Our target was a type II toxin-antitoxin system RelE/ParE family toxin: MAEVSIRFHPLAAEEAEAARSWYFQRNASLSDAFLQELDVAVRNIAEGPERWPSFHSRFRRYLLRRFPFSVVYRSKGAVIEVLAVAHHRRKPGYWRDR

We started from this antibody Fv, with each chain numbered sequentially: VH: QVQLQESGPGLVAPSQSLSITCTVSGFVDFINNMNWVRQPPGKGLEWLGMIYIFGILVYNSALKSRLSISKDNSKSQVFLKMNSLHTDDTARYYCARLESPLQAYWGQGTTLTVSS VL: DIVLTQSPASLSASVGETVTITCRASGNKKPQMAWYQQKQGKSPQLLVYYTNQKADGVPSRFSGSGSGTQYSLKINSLQPDDFGSYYCQHKSSKRYTFGGGTKLEIK

Modelled complex:
Amino acid sequence: MAEVSIRFHPLAAEEAEAARSWYFQRNASLSDAFLQELDVAVRNIAEGPERWPSFHSRFRRYLLRRFPFSVVYRSKGAVIEVLAVAHHRRKPGYWRDR
Amino acid sequence: QVQLQESGPGLVAPSQSLSITCTVSGFVDFINNMNWVRQPPGKGLEWLGMIYIFGILVYNSALKSRLSISKDNSKSQVFLKMNSLHTDDTARYYCARLESPLQAYWGQGTTLTVSS
Amino acid sequence: DIVLTQSPASLSASVGETVTITCRASGNKKPQMAWYQQKQGKSPQLLVYYTNQKADGVPSRFSGSGSGTQYSLKINSLQPDDFGSYYCQHKSSKRYTFGGGTKLEIK
């Protein structure tokens, strides 16, 4: 496999941590499941970054299966930049200037 | 199948710095929530800190001033650095996944001896 | 940080006996207790998570219980292979803490 690097924008990392913490306060198993799905998402994006739907032309979106979140990312050469871990109730495109 | 392997210097003098590498195999290039744990000879386990897949770090509050955890996803590696070593930092150092209870994995550990 | 007080520090028992190892948390937290077995010279292995859920492949003679500040690992009908050290582990929202350990020696 060619070396593909995934980076989280600091605000995307904060969104992921906020979600993790929110689920932890409800139930530890929900927090674990959210982290597991995020891990699967990152792996699937890295394996085939072009495989997931285009979103606002320059971006792509991976939908989590069990949680109302999407991983919004873009490719910059061999680096995949995650711009948001976006709750589906957030305004579409709020992450565009990141 | 996930495998974790630690590598480090083995022997270090007091006041120097430690750098230990955890190499992950069996994953596609990305580190999910890696923890560092140490065990002094004949003693119990002590959690040192962790890094989430999204890059946020958490440290043992008593050791935070001396610790640094980082990763390189392109090499499937996580790093532990510890400054200002003391002889009581002598221990076996492990990397481990603790966030997925059904898939908890530990490396074999690497021994650090801090001695003149 | 939560402090975990694990007792006893060491325990000797015969094959076939039932033993209980306890772990007391310094604060009242959600039941997030895990239990690990570590045989001499080996890495820890998960036995119990979420207080009372057995990990895959763990024999039915192991069971975890507890709530609030008091948690236990029970081993029924002790077998020779159960020799080793046992650790409780708590996960808070962000941090892990281990108990001091219990060395189980088979007579």

Every structure and binding verdict you'll meet here came from prediction, and none from measurement.

## Variant 1

First came heavy F30N+N33Y with light S93P. Heavy F30 had rested on target I6, V42 and A46, and heavy N33 had grazed target L35. Light S93 had hydrogen-bonded to target R20 and touched F24.

Here the substitutions sharply lowered predicted binding, so the starting design remained the current lead.

The antibody shifted. Heavy Y33 reached target R20 and L35, but heavy N30 only brushed target D39, and light P93 held no lasting contact. Proline lacks serine's hydroxyl and stiffens a loop, which may have contributed.

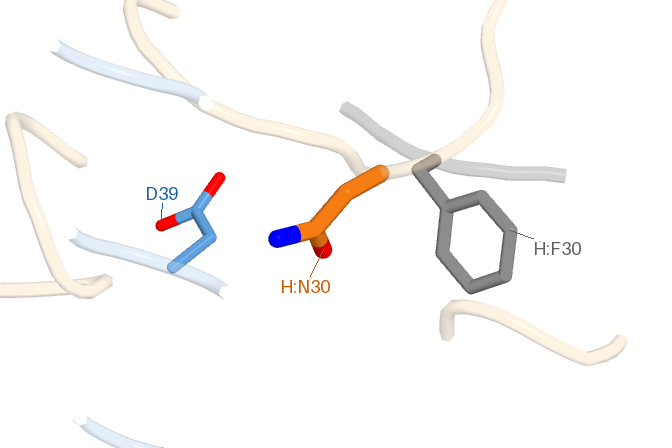
Heavy F30N near target D39, with the old binder laid onto the new pose, the old side chain gray, the new one orange and target residues blue. These views use one predicted model apiece and draw its polar contacts as dashes; the text goes by what most predictions agree on, which may be fewer bonds.

## Variant 2

Next we had heavy D29L with light K30L+Y50M. Heavy D29 had skimmed target E3 and V4, and light K30 target R26. Light Y50 had leaned on target S29 and hydrogen-bonded to D32.

Once these were in the sequence, predicted affinity was far lower. No reliable pose emerged, though we can note that methionine has no hydroxyl to offer target D32.

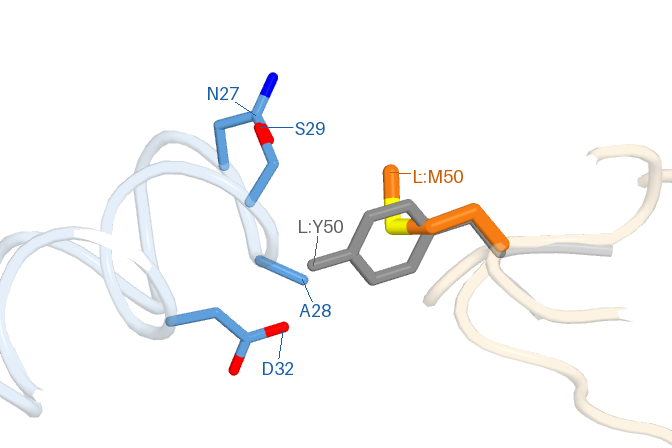
Light Y50M, laid onto the earlier pose, near target N27, A28, S29 and D32.

## Variant 3

Heavy I53L+F54L+I56W took us to CDR-H2. Heavy F54 had nestled among target F8, A13, A16, E17 and L38. Heavy I53 had touched target V42, and heavy I56 target A13 and E17.

Per the model, this probably impaired recognition severely. The antibody's placement became uncertain. Perhaps leucine underfilled the ring's space, or tryptophan crowded the helix.

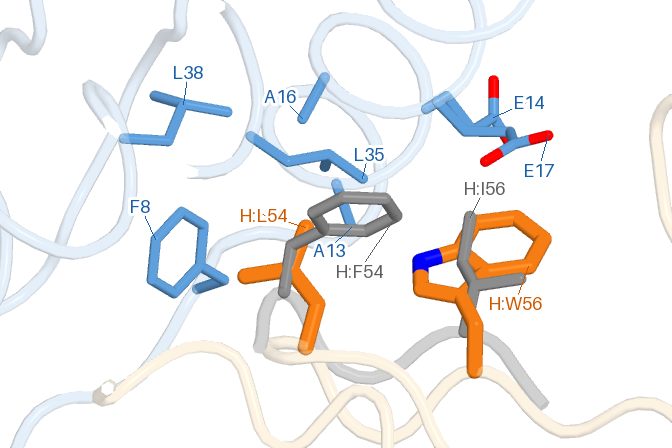
Heavy F54L+I56W near target F8, A13, E14 and E17.

## Variant 4

Then came heavy F30L with light K30W. The phenylalanine had lain against target I6, V42 and A46, while the lysine had scarcely reached target R26.

Against the current lead, modelled binding was weaker.

Heavy L30 met target V42 and R43 and made a backbone hydrogen bond to D39, while light W30 found target F24. But the pose moved, and heavy Y52, though gaining a hydrogen bond to target E17, lost its packing against R20 and L35. The new contacts apparently didn't repay the losses.

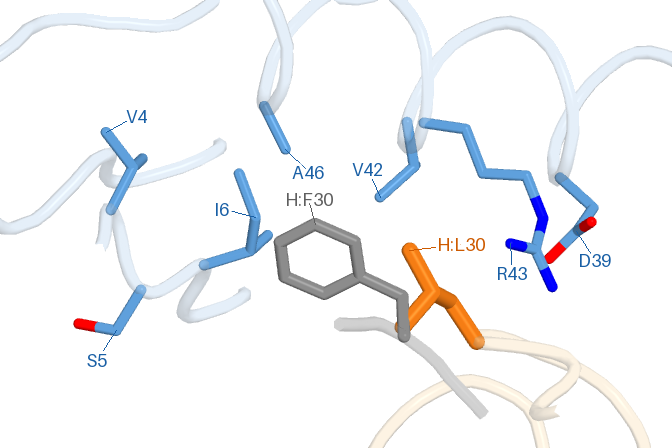
Heavy F30L near target I6, D39, V42, R43 and A46.

## Variant 5

Heavy Y52H+F54I replaced two rings. The tyrosine had hydrogen-bonded to target R20 and pressed against R20 and L35. The phenylalanine had occupied the patch around target F8 and A16.

In a word, the prediction was worse, and by a lot. There was no dependable pose, but smaller side chains may have covered that surface poorly.

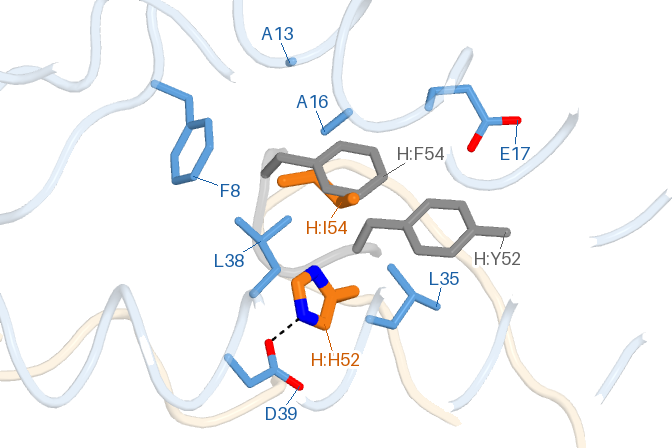
Heavy Y52H+F54I near target F8, A16, E17 and L35.

## Variant 6

Here we examined heavy N33W+Y52E+I53M. The asparagine had grazed target L35, the tyrosine had held target R20, and the isoleucine had touched target V42.

Computed binding was greatly diminished, and the pose was unresolved. You might expect glutamate to suit an arginine, but it lacks the broad face that tyrosine had laid against target R20.

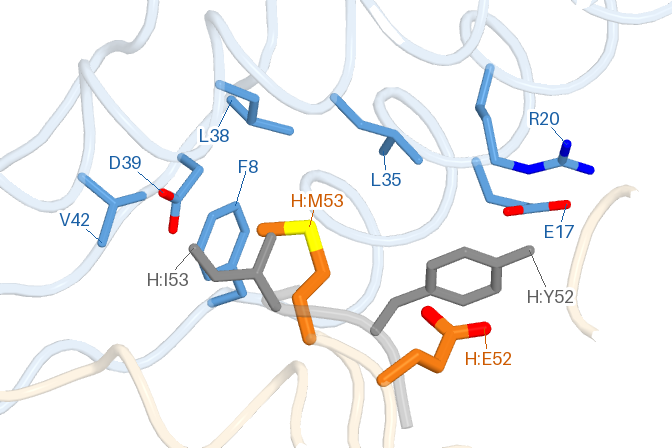
Heavy Y52E+I53M near target R20, L35 and V42.

## Variant 7

Heavy F27Y with light Y50W swapped aromatics for aromatics. Heavy F27 had rested against target R43, and light Y50 had engaged target S29 and D32.

Here the pair lowered predicted binding steeply, leaving no trustworthy structure. Tryptophan can donate a hydrogen bond, but possibly from the wrong place for target D32.

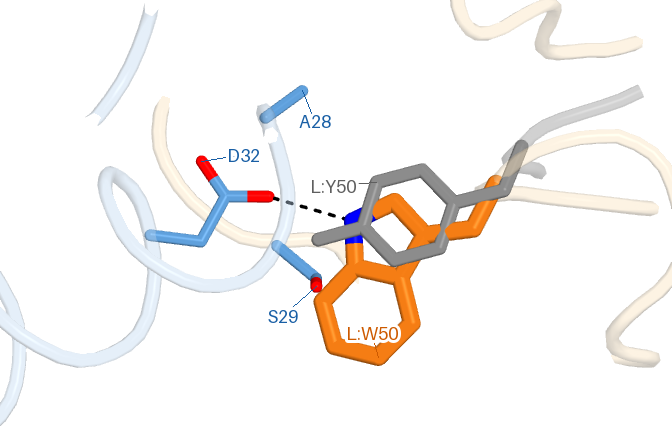
Light Y50W near target A28, S29 and D32.

## Variant 8

Light Y50I+S93G+K94Y stayed within one chain. The tyrosine had hydrogen-bonded to target D32 and the serine to target R20, while the lysine had brushed target E17 and R20.

With these in place, expected affinity was much lower. The model couldn't settle on a pose, plausibly because both hydrogen-bonding side chains were gone.

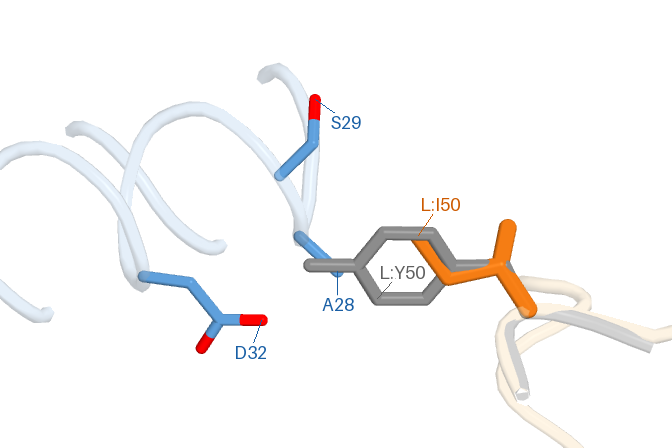
Light Y50I, laid onto the earlier pose, beside target A28, S29 and D32.

## Variant 9

We moved on to heavy N32P+I56K with light K91R. Heavy N32 had just reached target D39, and heavy I56 had rested on target A13 and E17. Light K91 had touched target F24 and formed a salt bridge with D32.

Per the model, these substitutions probably enhanced recognition, and this variant became the current lead.

Heavy K56 lay against target E14 and formed a new salt bridge with it. Light R91 kept the lysine's partners, heavy P32 still only grazed target D39, and heavy F30 lost target A46. A positive charge beside an acidic stretch of helix seemed the likeliest explanation, although no substitution was tested alone.

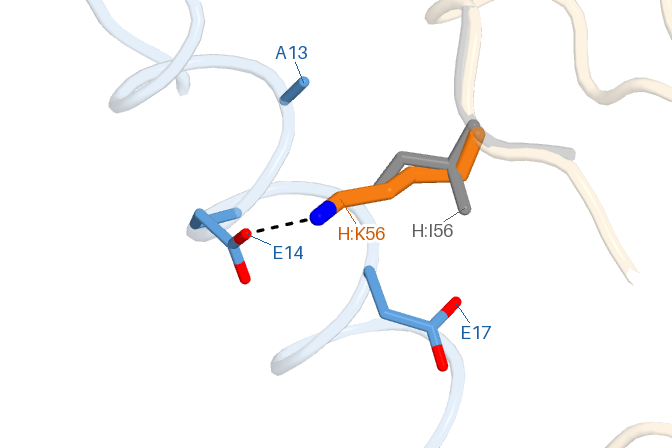
Heavy I56K near target A13, E14 and E17.

## Variant 10

On that background came heavy I53Y+F54L with light R91F. Heavy I53 had touched target D39 and V42, heavy F54 the patch around target F8, and light R91 target F24 and D32.

Versus the current lead, predicted binding was far weaker. No clear pose appeared. Phenylalanine cannot form a salt bridge, so losing the charge opposite target D32 was one likely cost.

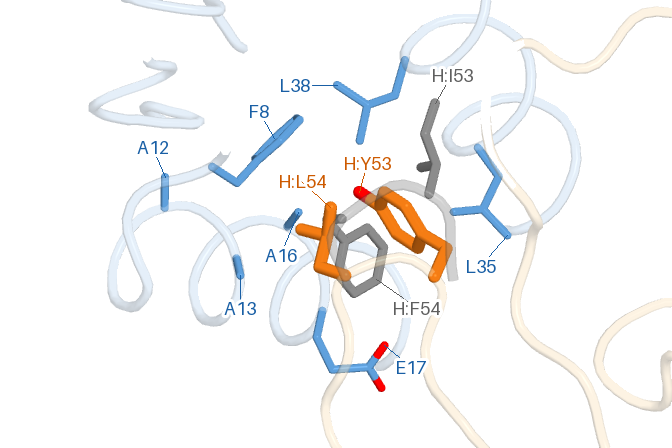
Heavy I53Y+F54L near target F8, A13, A16 and L38.

## Variant 11

Heavy F30M arrived with light Y50F+S93G. Heavy F30 had covered target I6 and V42. Light Y50 had hydrogen-bonded to target D32, and the backbone of light S93 to target R20.

If I had to sum up the prediction, it was much worse. Without a credible pose, I could only suspect the missing tyrosine hydroxyl, or a loop loosened by glycine.

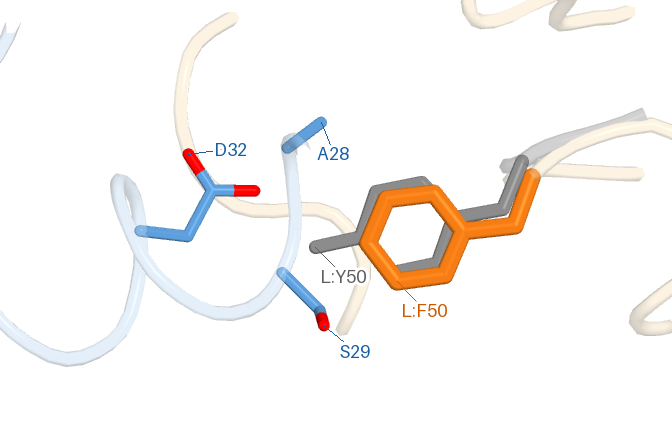
Light Y50F, laid onto the earlier pose, near target A28, S29 and D32.

## Variant 12

Heavy F30S+I53L altered neighbouring loops. The phenylalanine had contacted target I6 and V42, and the isoleucine target D39 and V42.

When we examined this pair, computed binding was enhanced, and both substitutions joined the current lead.

Heavy S30 still touched target I6. Heavy L53 kept target D39 and traded V42 for F8 and L38, while heavy D29 settled against target A46. Leucine branches farther from the backbone, which may have suited that hydrophobic patch, and serine may have made room. Their contributions couldn't be separated.

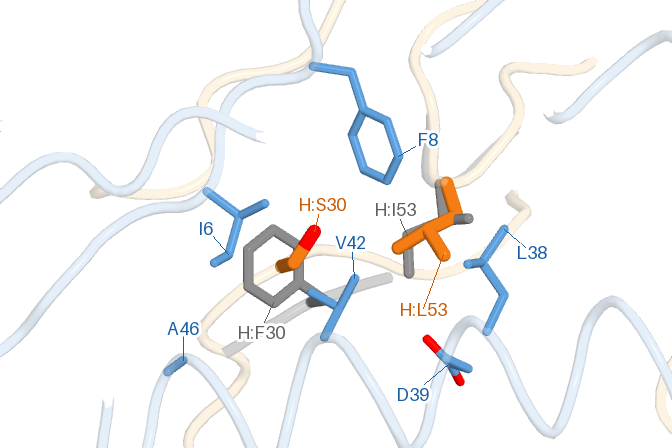
Heavy F30S+I53L near target I6, F8, L38, D39, V42 and A46.

## Variant 13

Light Y50Q+R91Y changed two partners of target D32. The tyrosine had also rested on target A28 and S29, and the arginine on target F24.

Here the substitutions cut predicted binding drastically. The pose was indeterminate, but two neutral hydrogen-bond donors were probably a poor replacement for a pair that included a positive charge.

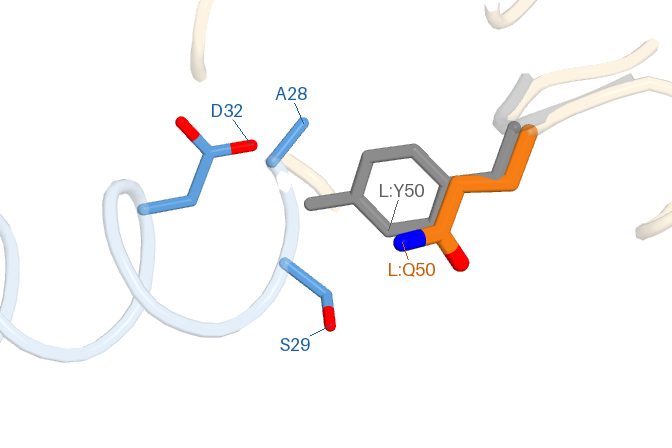
Light Y50Q, laid onto the earlier pose, beside target A28, S29 and D32.

## Variant 14

Next was heavy S30R+F54H+R97N. The serine had touched target I6, the phenylalanine target F8, A13, A16 and E17, and the arginine, faintly, target D39.

Once these went in, modelled affinity was far lower, with no convincing placement. Histidine's polar ring may have been ill suited to that largely nonpolar patch.

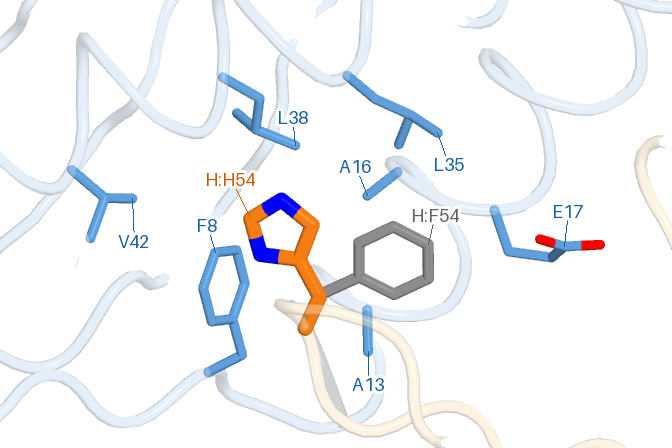
Heavy F54H, laid onto the earlier pose, near target F8, A13, A16 and E17.

## Variant 15

In heavy Y52H+E99Y, the outgoing tyrosine had lain along target R20 and hydrogen-bonded to it. The glutamate had only skirted target D32.

Per the model, recognition was probably badly impaired. The contacts couldn't be read reliably, but histidine may have been too short to hold target R20 in the same way.

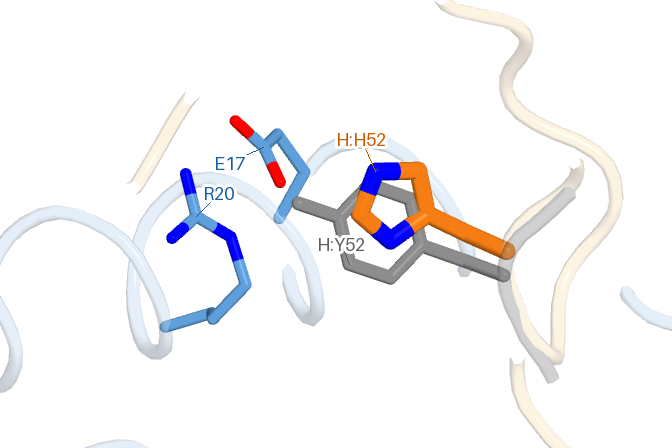
Heavy Y52H, laid onto the earlier pose, near target E17 and R20.

## Variant 16

Heavy Y52N with light S93T replaced two residues that had hydrogen-bonded to target R20. The serine had also touched target F24.

Against the current lead, predicted binding was much weaker. The antibody moved, and neither new residue kept a stable contact. Asparagine's short reach and threonine's extra methyl may have disrupted the fit around target R20.

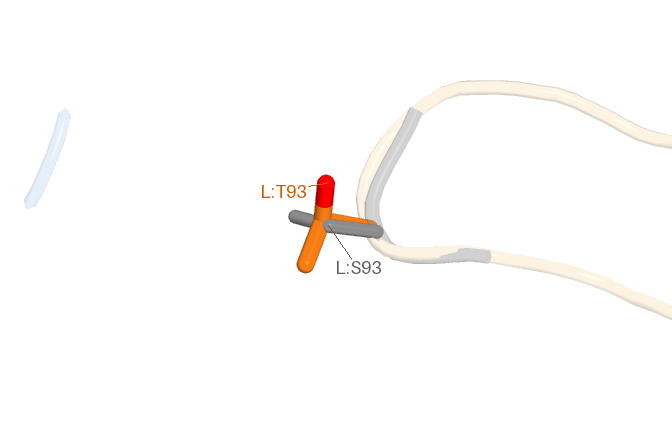
Light S93T, with the old binder laid onto the new pose and no target residue close enough to draw.

## What the predictions favored

The best design overall was variant 12, carrying heavy F30S+N32P+I53L+I56K and light K91R. It had a confidently modelled interface and was predicted to bind far better than the start.

Its sequence was: VH: QVQLQESGPGLVAPSQSLSITCTVSGFVDSIPNMNWVRQPPGKGLEWLGMIYLFGKLVYNSALKSRLSISKDNSKSQVFLKMNSLHTDDTARYYCARLESPLQAYWGQGTTLTVSS VL: DIVLTQSPASLSASVGETVTITCRASGNKKPQMAWYQQKQGKSPQLLVYYTNQKADGVPSRFSGSGSGTQYSLKINSLQPDDFGSYYCQHRSSKRYTFGGGTKLEIK

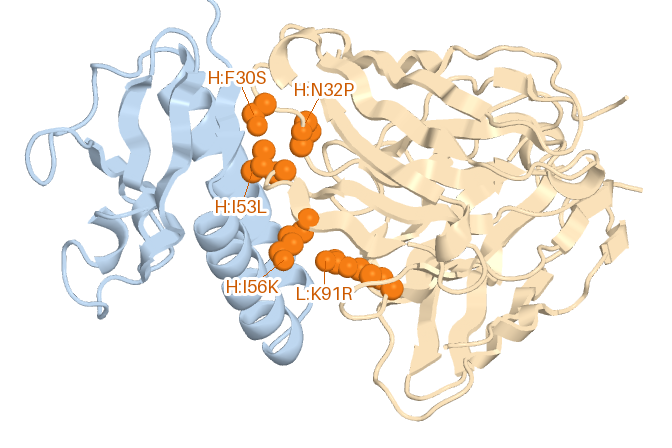
The whole final complex, with the target pale blue, the binder pale orange and side chains that differ from the start as orange spheres.

So what did this target want? Substitutions always came in groups, so these preferences are inferences.

On the heavy chain, the predictions favored hydrophobic L53 and F54 against target F8 and the adjoining helices, Y52 at target R20, and positively charged K56 beside target E14. Heavy position 30 could be as small as serine, at least alongside heavy L53.

On the light chain, they favored Y50 and a positive charge at 91, both facing target D32, with small, polar S93 at target R20 and F24.

They argued against replacing heavy Y52, heavy F54, light Y50 or light S93, even with similar residues, and against putting a neutral aromatic at light 91. Every variant that included such a change was predicted to bind far worse.